# Side-chain swaps in a minibinder against a Thermanaeromonas gamma-glutamylcyclotransferase family protein

The starting design was a helical minibinder of 77 residues that lay with its first, second and fourth helices against a gamma-glutamylcyclotransferase family protein from Thermanaeromonas. All structures and outcomes here are model predictions, with no experimental test behind them.

Target sequence: MPENLFVYGSLLRGRRNHWLLEQARFLGEAMAYEVGLYAVTPYFPGAIPEKGKVVRGELYEVSLELLLCIDKLEDNGKLYRRRLWPVVLAETGEKMTAWLYFWLRPVHRETAIPWEEQPWKPRPRRKSHILSKNVPKEEK

Starting binder: MSELFKLVEELAKKQNFFKFLFKAFFDKLDNGEINDPEDVKNFIDEYKEDMDDDEAEDMLEDFLDYLEDFLLEELLQ

Co-folded model of the target and the binder:
């Protein structure tokens, strides 16, 4: 039986890890209530249960096999822990239950990502660090 | 698990080296190998010696930014 997966970070369309979901059925944009979103680093976010907060993301139908692969990506049980969580499809308002990966490690409160800046996107790399290191430019 | 699972796992590791750094750090913290700021410094120094990639240096710097506030919270407690 397929599993429902709510994603909010590097698995979103246009993000680094979305290729893992290219074979999965996209169900739509969705929201997860009572969840706060934090920029753990410029490269990936983390979600924390948080009363009164909302996370914007995407909902997919995935096979159990794919879900277990994503568990490895997210280091499930150590960096993140997936839990079943209520979510709402943005277009229709349909309420569903989906897996959501919650960050298990500390977050800095000042890295909270407000609703207006969601869905999450990575921050641009700091160009000054690249130039100061005398690093040859890569092809991309 | 299938052959596909193994291939996907290998590709995910290559694309997510930064999460691997977090995993390595927290594994050591969880098992007691990292207990104080000097242990953190030693982890960072050891990791730098294992990394020759400019991309990895950017990731390490952002990891240090994460740890900076974490260490301050530990010290203020």
């Amino acid at each position: 039986m397929p599993e429902n997966l709510f994603v909010y970070g590097s698995l979103l369309r246009g993000r680094r890890n979305h290729w893992l979901l290219e074979q999965a059925r996209f169900l739509g944009e969705a929201m997860a209530y009572e969840v706060g979103l934090y920029a753990v680093t410029p490269y990936f976010p983390g979600a924390i249960p948080e009363k009164g907060k909302v996370v914007r993301g995407e909902l997919y139908e995935v096979s159990l096999e794919l879900l277990l692969c994503i568990d490895k990506l997210e280091d499930n049980g150590k960096l993140y822990r997936r839990r079943l969580w209520p979510v709402v499809l943005a277009e229709t308002g349909e309420k569903m239950t989906a897996w959501l990966y919650f960050w298990l490690r500390p977050v800095h409160r000042e890295t909270a990502i407000p609703w207006e800046e969601q869905p999450w996107k990575p921050r641009p790399r700091r160009k000054s660090h690249i130039l100061s290191k005398n690093v040859p430019k890569e092809e991309k | 698990m299938s052959e596909l699972f193994k291939l996907v796992e290998e590709l995910a590791k290559k694309q997510n080296f930064f999460k691997f750094l977090f995993k390595a750090f927290f594994d050591k913290l969880d098992n007691g190998e990292i207990n104080d700021p000097e242990d953190v410094k030693n982890f960072i120094d050891e990791y730098k010696e294992d990394m020759d990639d400019d991309e990895a240096e950017d990731m390490l710097e952002d990891f240090l930014d994460y740890l900076e506030d974490f260490l301050l919270e530990e010290l203020l407690q």

Binder helix 1 rested on target W19, L20, C69 and K72. Helix 2 set aromatic side chains against target V40, T41, Y43, F44, L79 and W103, and formed salt bridges with target E74, K78 and R105. The acidic helix 4 reached target Y43, P106, H108 and R126. Each variant was made from, and compared with, the best design so far, called the incumbent.

## M to F at position 59 and D to E at position 69

Binder M59 only grazed target R125, while binder D69 hydrogen-bonded to target H108 and lay near the like charge of target E110. The pair was computed to be unfavorable, and the model could not place the binder with confidence. A longer acid may fit poorly against the histidine, but the two swaps were not separated here.

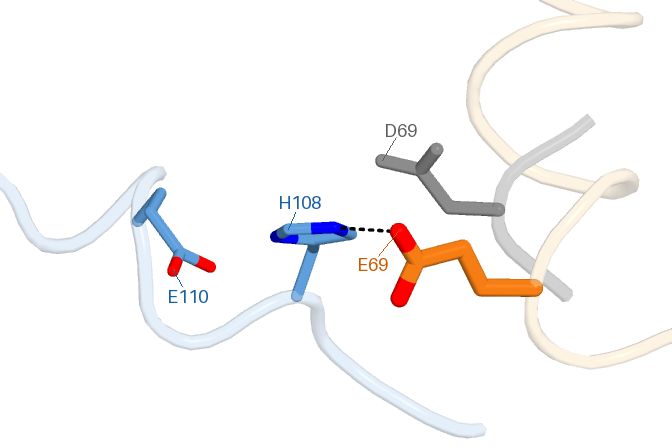
D to E at position 69 beside target H108 and E110, with the old side chain gray, the new one orange and target residues blue. The close-ups each come from a single predicted structure, whose polar contacts are dashed; only those that persist from model to model count as bonds in the text.

## M to F at position 59

Here the methionine that brushed target R125 was replaced on its own, and the swap was computed to be unfavorable. F59 found no stable partner and the binder shifted. Binder K19 gained target Y80, but binder Q15 lost target W19 and binder F18 lost target T41. The rigid ring seems to have disturbed the fit without adding packing of its own.

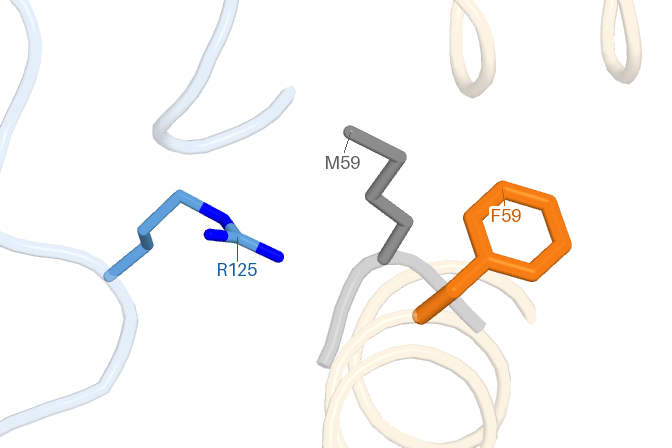
M to F at position 59, shown with target R125.

## V to Q at position 8 and K to R at position 23

Binder V8, in helix 1, nestled against target W19, L20 and C69, and binder K23, in helix 2, lay against target D75. Together the swaps were computed to be strongly unfavorable, leaving no reliable pose. Either a polar amide on a hydrophobic patch or a bulkier charged group by the aspartate could have contributed.

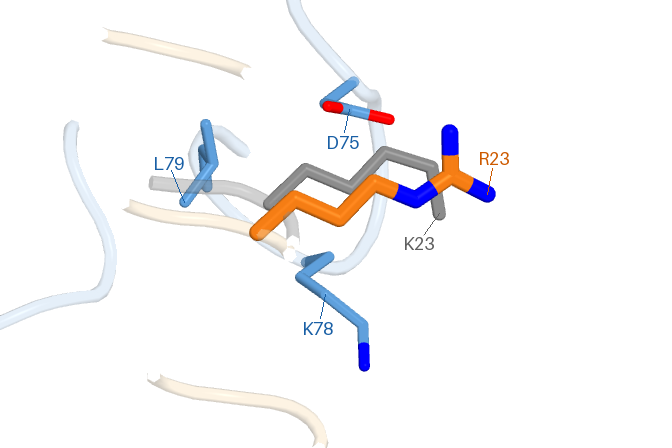
K to R at position 23 near target D75, K78 and L79.

## L to A at position 75

Binder L75, near the end of helix 4, had no lasting contact with the target. Shortening it was computed to be unfavorable. A75 made no steady contact either, and the binder moved, bringing its L4 onto target C69. The contacts do not explain the result.

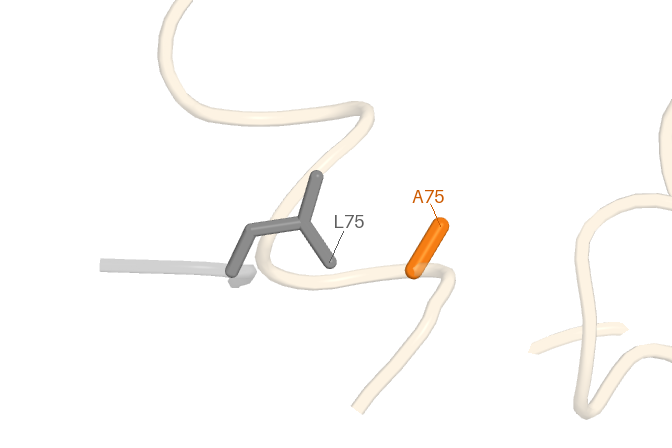
L to A at position 75, with the old binder laid onto the new pose and no target residue close enough to draw.

## D to V at position 30 and E to L at position 61

Binder D30 formed a salt bridge with target R105, and binder E61 hydrogen-bonded to target H129. The computed effect was strongly unfavorable, with no dependable placement of the binder. Hydrophobic side chains can make neither interaction, which probably mattered, although the share of each swap is unknown.

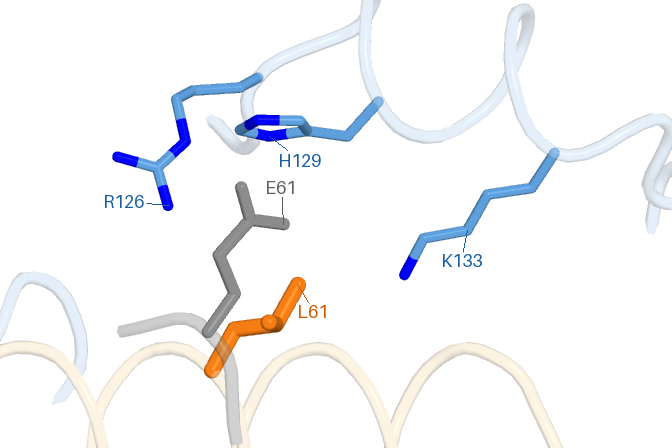
E to L at position 61 with target R126, H129 and K133, the variant laid onto the earlier design's pose.

## K to D at position 23

This swap reversed the charge of the binder lysine lying against target D75. It was computed to be unfavorable, and the pose became uncertain. Repulsion between the neighboring aspartates is a plausible cause.

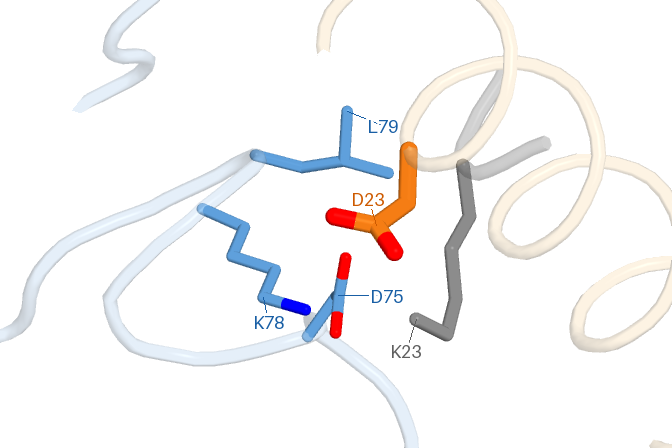
K to D at position 23 with target D75, K78 and L79, the variant laid onto the earlier design's pose.

## K to R at position 23 and D to E at position 69

Binder K23 touched target D75, and binder D69 hydrogen-bonded to target H108. Although both charges were preserved, the combination was computed to be strongly unfavorable and gave no trustworthy pose. Each swap had already appeared in a losing pair, hinting that length and shape matter at these sites as well as charge.

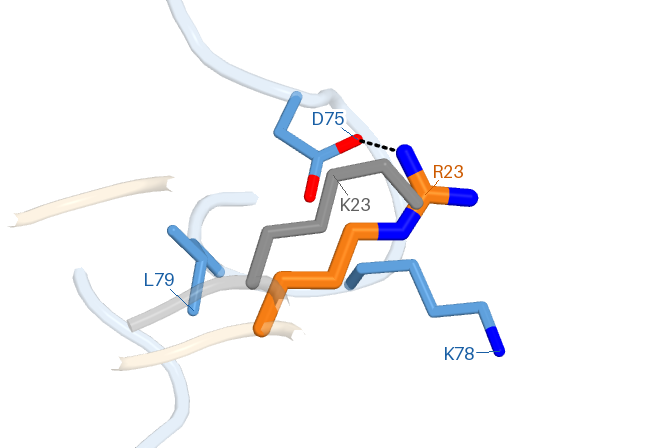
Target D75, K78 and L79 around the swap of K to R at position 23.

## L to M at position 11 and Q to I at position 15

Binder L11 and Q15 both leaned on target W19, and Q15 also hydrogen-bonded to it. This variant was computed to be highly unfavorable, and the model settled on no clear arrangement. Isoleucine cannot supply that hydrogen bond and is less suited to helices than glutamine, but the methionine may also have played a part.

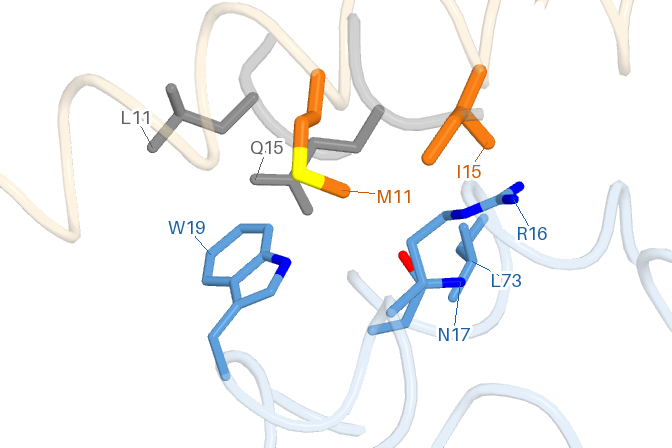
Q to I at position 15 and L to M at position 11 with target R16, N17, W19 and L73, the variant laid onto the earlier design's pose.

## F to E at position 5 and F to M at position 22

Binder F5 covered target L68, C69 and K72, while binder F22 sat among target V40, T41, F44, L79 and W103. Replacing both rings was computed to be unfavorable. In a shifted pose, E5 kept only target K72, and M22 kept target F44, L79 and W103. Binder Q15 and N16 also lost their packing on target W19 and L73, respectively. Putting a charge on the hydrophobic patch under helix 1 is a likely cost, though that swap was not isolated.

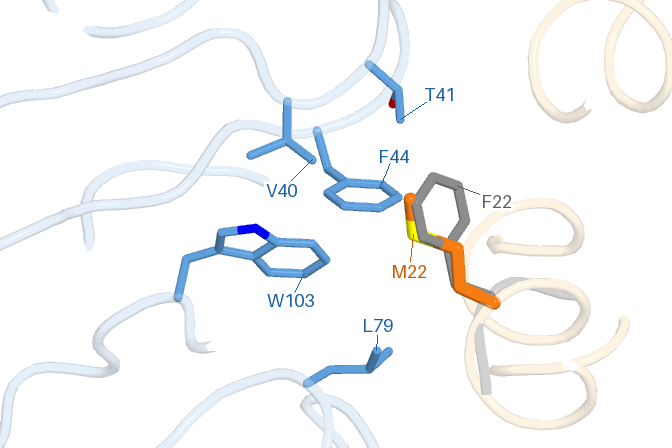
F to M at position 22 among target V40, T41, F44, L79 and W103.

## Y to F at position 66

Binder Y66, in helix 4, rested on target V40 and hydrogen-bonded to the backbone of target P106, while its own backbone bonded to target H108. Removing just the hydroxyl was computed to be strongly unfavorable, and the binder could no longer be placed reliably. The hydroxyl's hydrogen bonding probably helps fix helix 4 against this target loop.

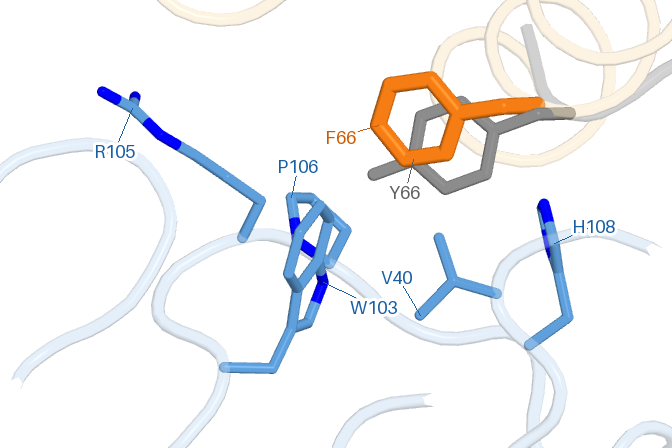
Y to F at position 66 with target V40, W103, R105, P106 and H108, the variant laid onto the earlier design's pose.

## E to P at position 9

Binder E9 lay against target K72. The swap was computed to be about neutral, so the incumbent stayed. P9 scarcely reached the lysine, and binder D62 lost its hydrogen bond to target Y43. Proline usually disrupts helices, and the contacts do not show why it was tolerated.

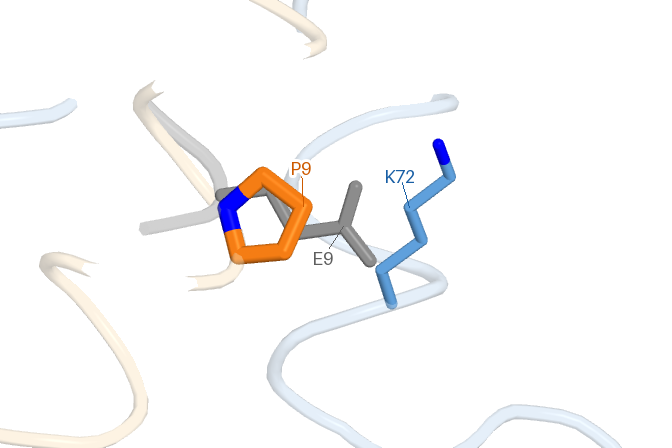
E to P at position 9 next to target K72.

## A to L at position 12

Binder A12, in helix 1, made only faint contact with target W19 and L73. Enlarging it was computed to be favorable, and this variant became the incumbent. L12 packed against target L73, suggesting that it filled hydrophobic space the alanine had left open. Elsewhere, binder E61 gained a salt bridge with target R126, and binder Y66 and L71 settled onto target P106 and H108, respectively. Binder Q15 and F70 lost some packing.

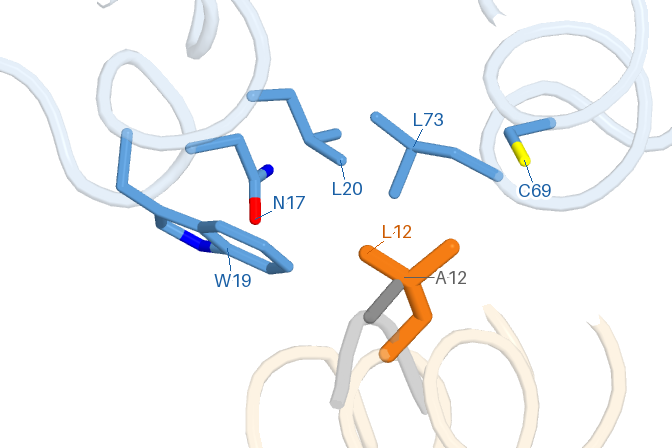
A to L at position 12 among target N17, W19, L20, C69 and L73.

## V to Q at position 8 and L to F at position 11

In the incumbent, binder V8 only skimmed target W19 and L20, while binder L11 sat on W19. The computed outcome was essentially unchanged, and neither swap was kept. Q8 had no steady partner, and F11 still covered the tryptophan. With L12 present, position 8 seemed to contribute little, and position 11 appeared to accept another large hydrophobic side chain.

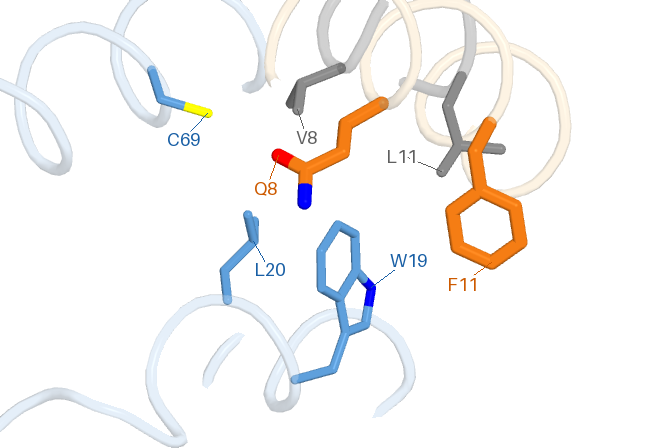
L to F at position 11 and V to Q at position 8, with target W19, L20 and C69.

## D to F at position 30 and L to M at position 71

Binder D30 paired with target R105, and binder L71 lay on target P106 and H108. These swaps were computed to be very unfavorable, with no credible pose. As with valine at position 30, losing the salt bridge is a reasonable suspect, but both times another swap came with it.

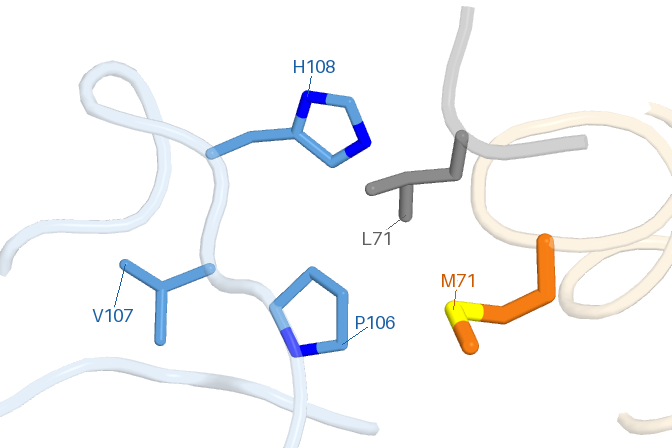
L to M at position 71 beside target P106, V107 and H108.

## F to M at position 22 and D to E at position 53

Binder F22 contacted target V40, T41, F44, L79 and W103, whereas binder D53 had no steady partner. The pair was computed to be favorable and was carried forward alongside L12. M22 held target F44, L79 and W103 but gave up V40 and T41, and E53 still made no lasting contact. Flexible methionine may suit this hydrophobic site, though the contacts do not explain the gain or assign it to either swap. The result does suggest that glutamate at position 5 was the costly part of the earlier pair containing M22.

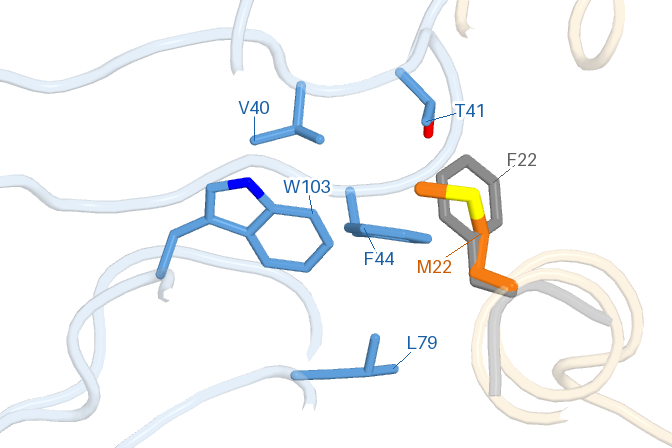
Target V40, T41, F44, L79 and W103 around the swap of F to M at position 22.

## K to R at position 23 and D to E at position 54

Binder K23 rested on target D75, and binder D54 had a backbone hydrogen bond with target H129. Computation put this pair on the unfavorable side. R23 did form a salt bridge with target D75 and a hydrogen bond to the backbone of target K72, but E54 only grazed target K127. Binder M22 lost target L79, and binder E55 lost its salt bridge with target R125. Those losses may have outweighed the new bonds.

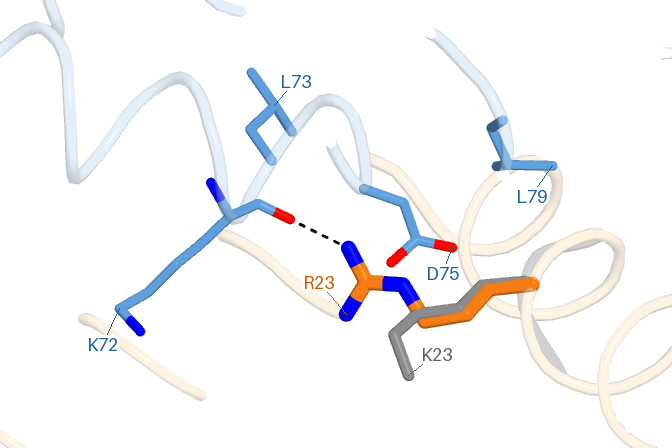
K to R at position 23 with target K72, L73, D75 and L79.

## L to K at position 4 and F to H at position 18

Binder L4 touched target C69, and binder F18 lay across target T41 and Y43. The variant was computed to be unfavorable. K4 had no stable contact and H18 retained only target Y43, while binder F5 and F26 lost target L68 and P106, respectively. Both swaps made a hydrophobic contact residue more polar, which probably thinned the packing.

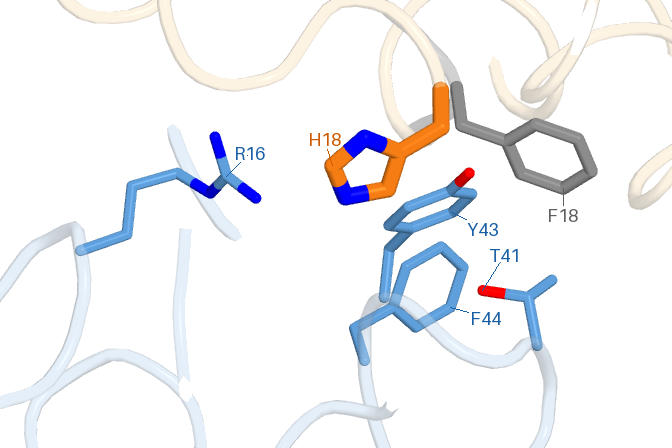
F to H at position 18 among target R16, T41, Y43 and F44.

## E to D at position 55 and M to Q at position 59

Binder E55 formed a salt bridge with target R125, and binder M59 by now rested on target Y43. An unfavorable effect was computed for the two together. Q59 stayed on the tyrosine, but D55 only brushed target R16, Y43 and R125, perhaps being too short to keep the bridge. Binder F26, D65 and Y66 also lost contacts, so the cost may have been spread across the interface.

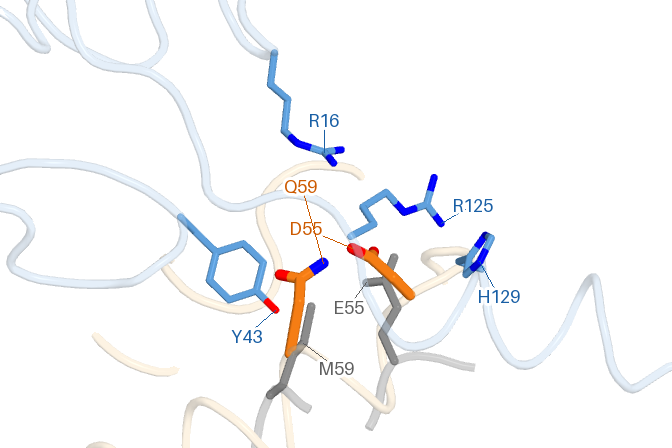
E to D at position 55 and M to Q at position 59, with target R16, Y43, R125 and H129.

## E to D at position 49 and D to V at position 62

Binder E49, in helix 3, had no steady target contact. Binder D62 lay against target P42 and Y43, hydrogen-bonded to Y43, and formed salt bridges with target R123 and R126. The swaps were computed to be favorable, and both entered the incumbent. D49 remained without a partner, while V62 packed on target T41. Binder F26, D54 and E55 gained target W103, R126 and Y43, respectively, although binder F18 and F26 lost T41 and P106 on the target. In this design binder D58 held the contacts once made by D62, so valine may have added packing at little polar cost. Neither swap was tried alone.

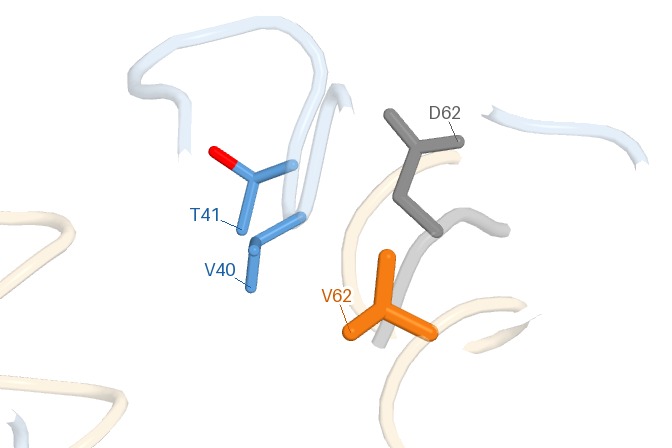
D to V at position 62 with target V40 and T41, the old binder laid onto the new pose.

## The resulting design

The best design overall carried A to L at position 12, F to M at position 22, E to D at position 49, D to E at position 53 and D to V at position 62. It was computed to be far more favorable than the start, with a confidently predicted interface.

Final binder: MSELFKLVEELLKKQNFFKFLMKAFFDKLDNGEINDPEDVKNFIDEYKDDMDEDEAEDMLEVFLDYLEDFLLEELLQ

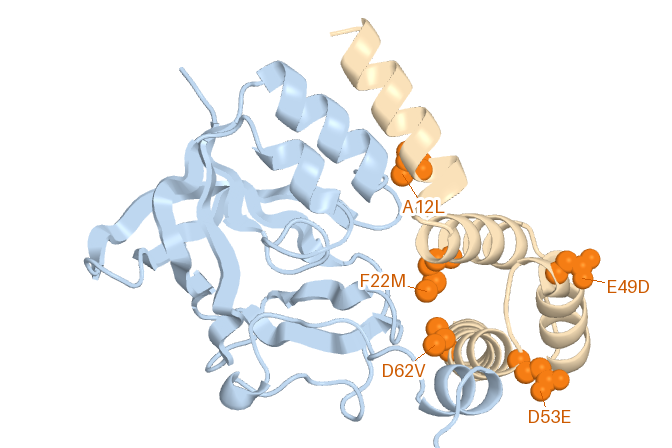
The whole final complex, with the target pale blue, the binder pale orange and side chains that differ from the start as orange spheres.

## What the predictions favor against this target

The predictions favor hydrophobic side chains at binder positions 4, 5, 7 and 11, covering target W19 and C69. Leucine was preferred to alanine at position 12, although its contact with target L73 was not among those of the final model. On helix 2, binder F18, M22 and F26 supplied nonpolar packing against target Y43, F44, L79 and W103, and valine at position 62 met target T41.

Around this packing, the models favor specific polar partners: binder lysines at positions 19 and 23 by target E74 and D75, aspartate at 30 for target R105, acids at 54 and 58 for target R126, and aspartate at 69 for target H108. The clearest single requirement was tyrosine at binder position 66, which finished hydrogen-bonded to target W103 and the backbone of target P106.

The predictions argue against removing that hydroxyl, reversing the charge at binder position 23, placing phenylalanine at 59 or trimming the leucine at 75. With less certainty, because the evidence came from paired swaps, they also discourage polar residues at binder positions 4, 5 and 18, hydrophobic ones at 30, arginine at 23 and glutamate at 69.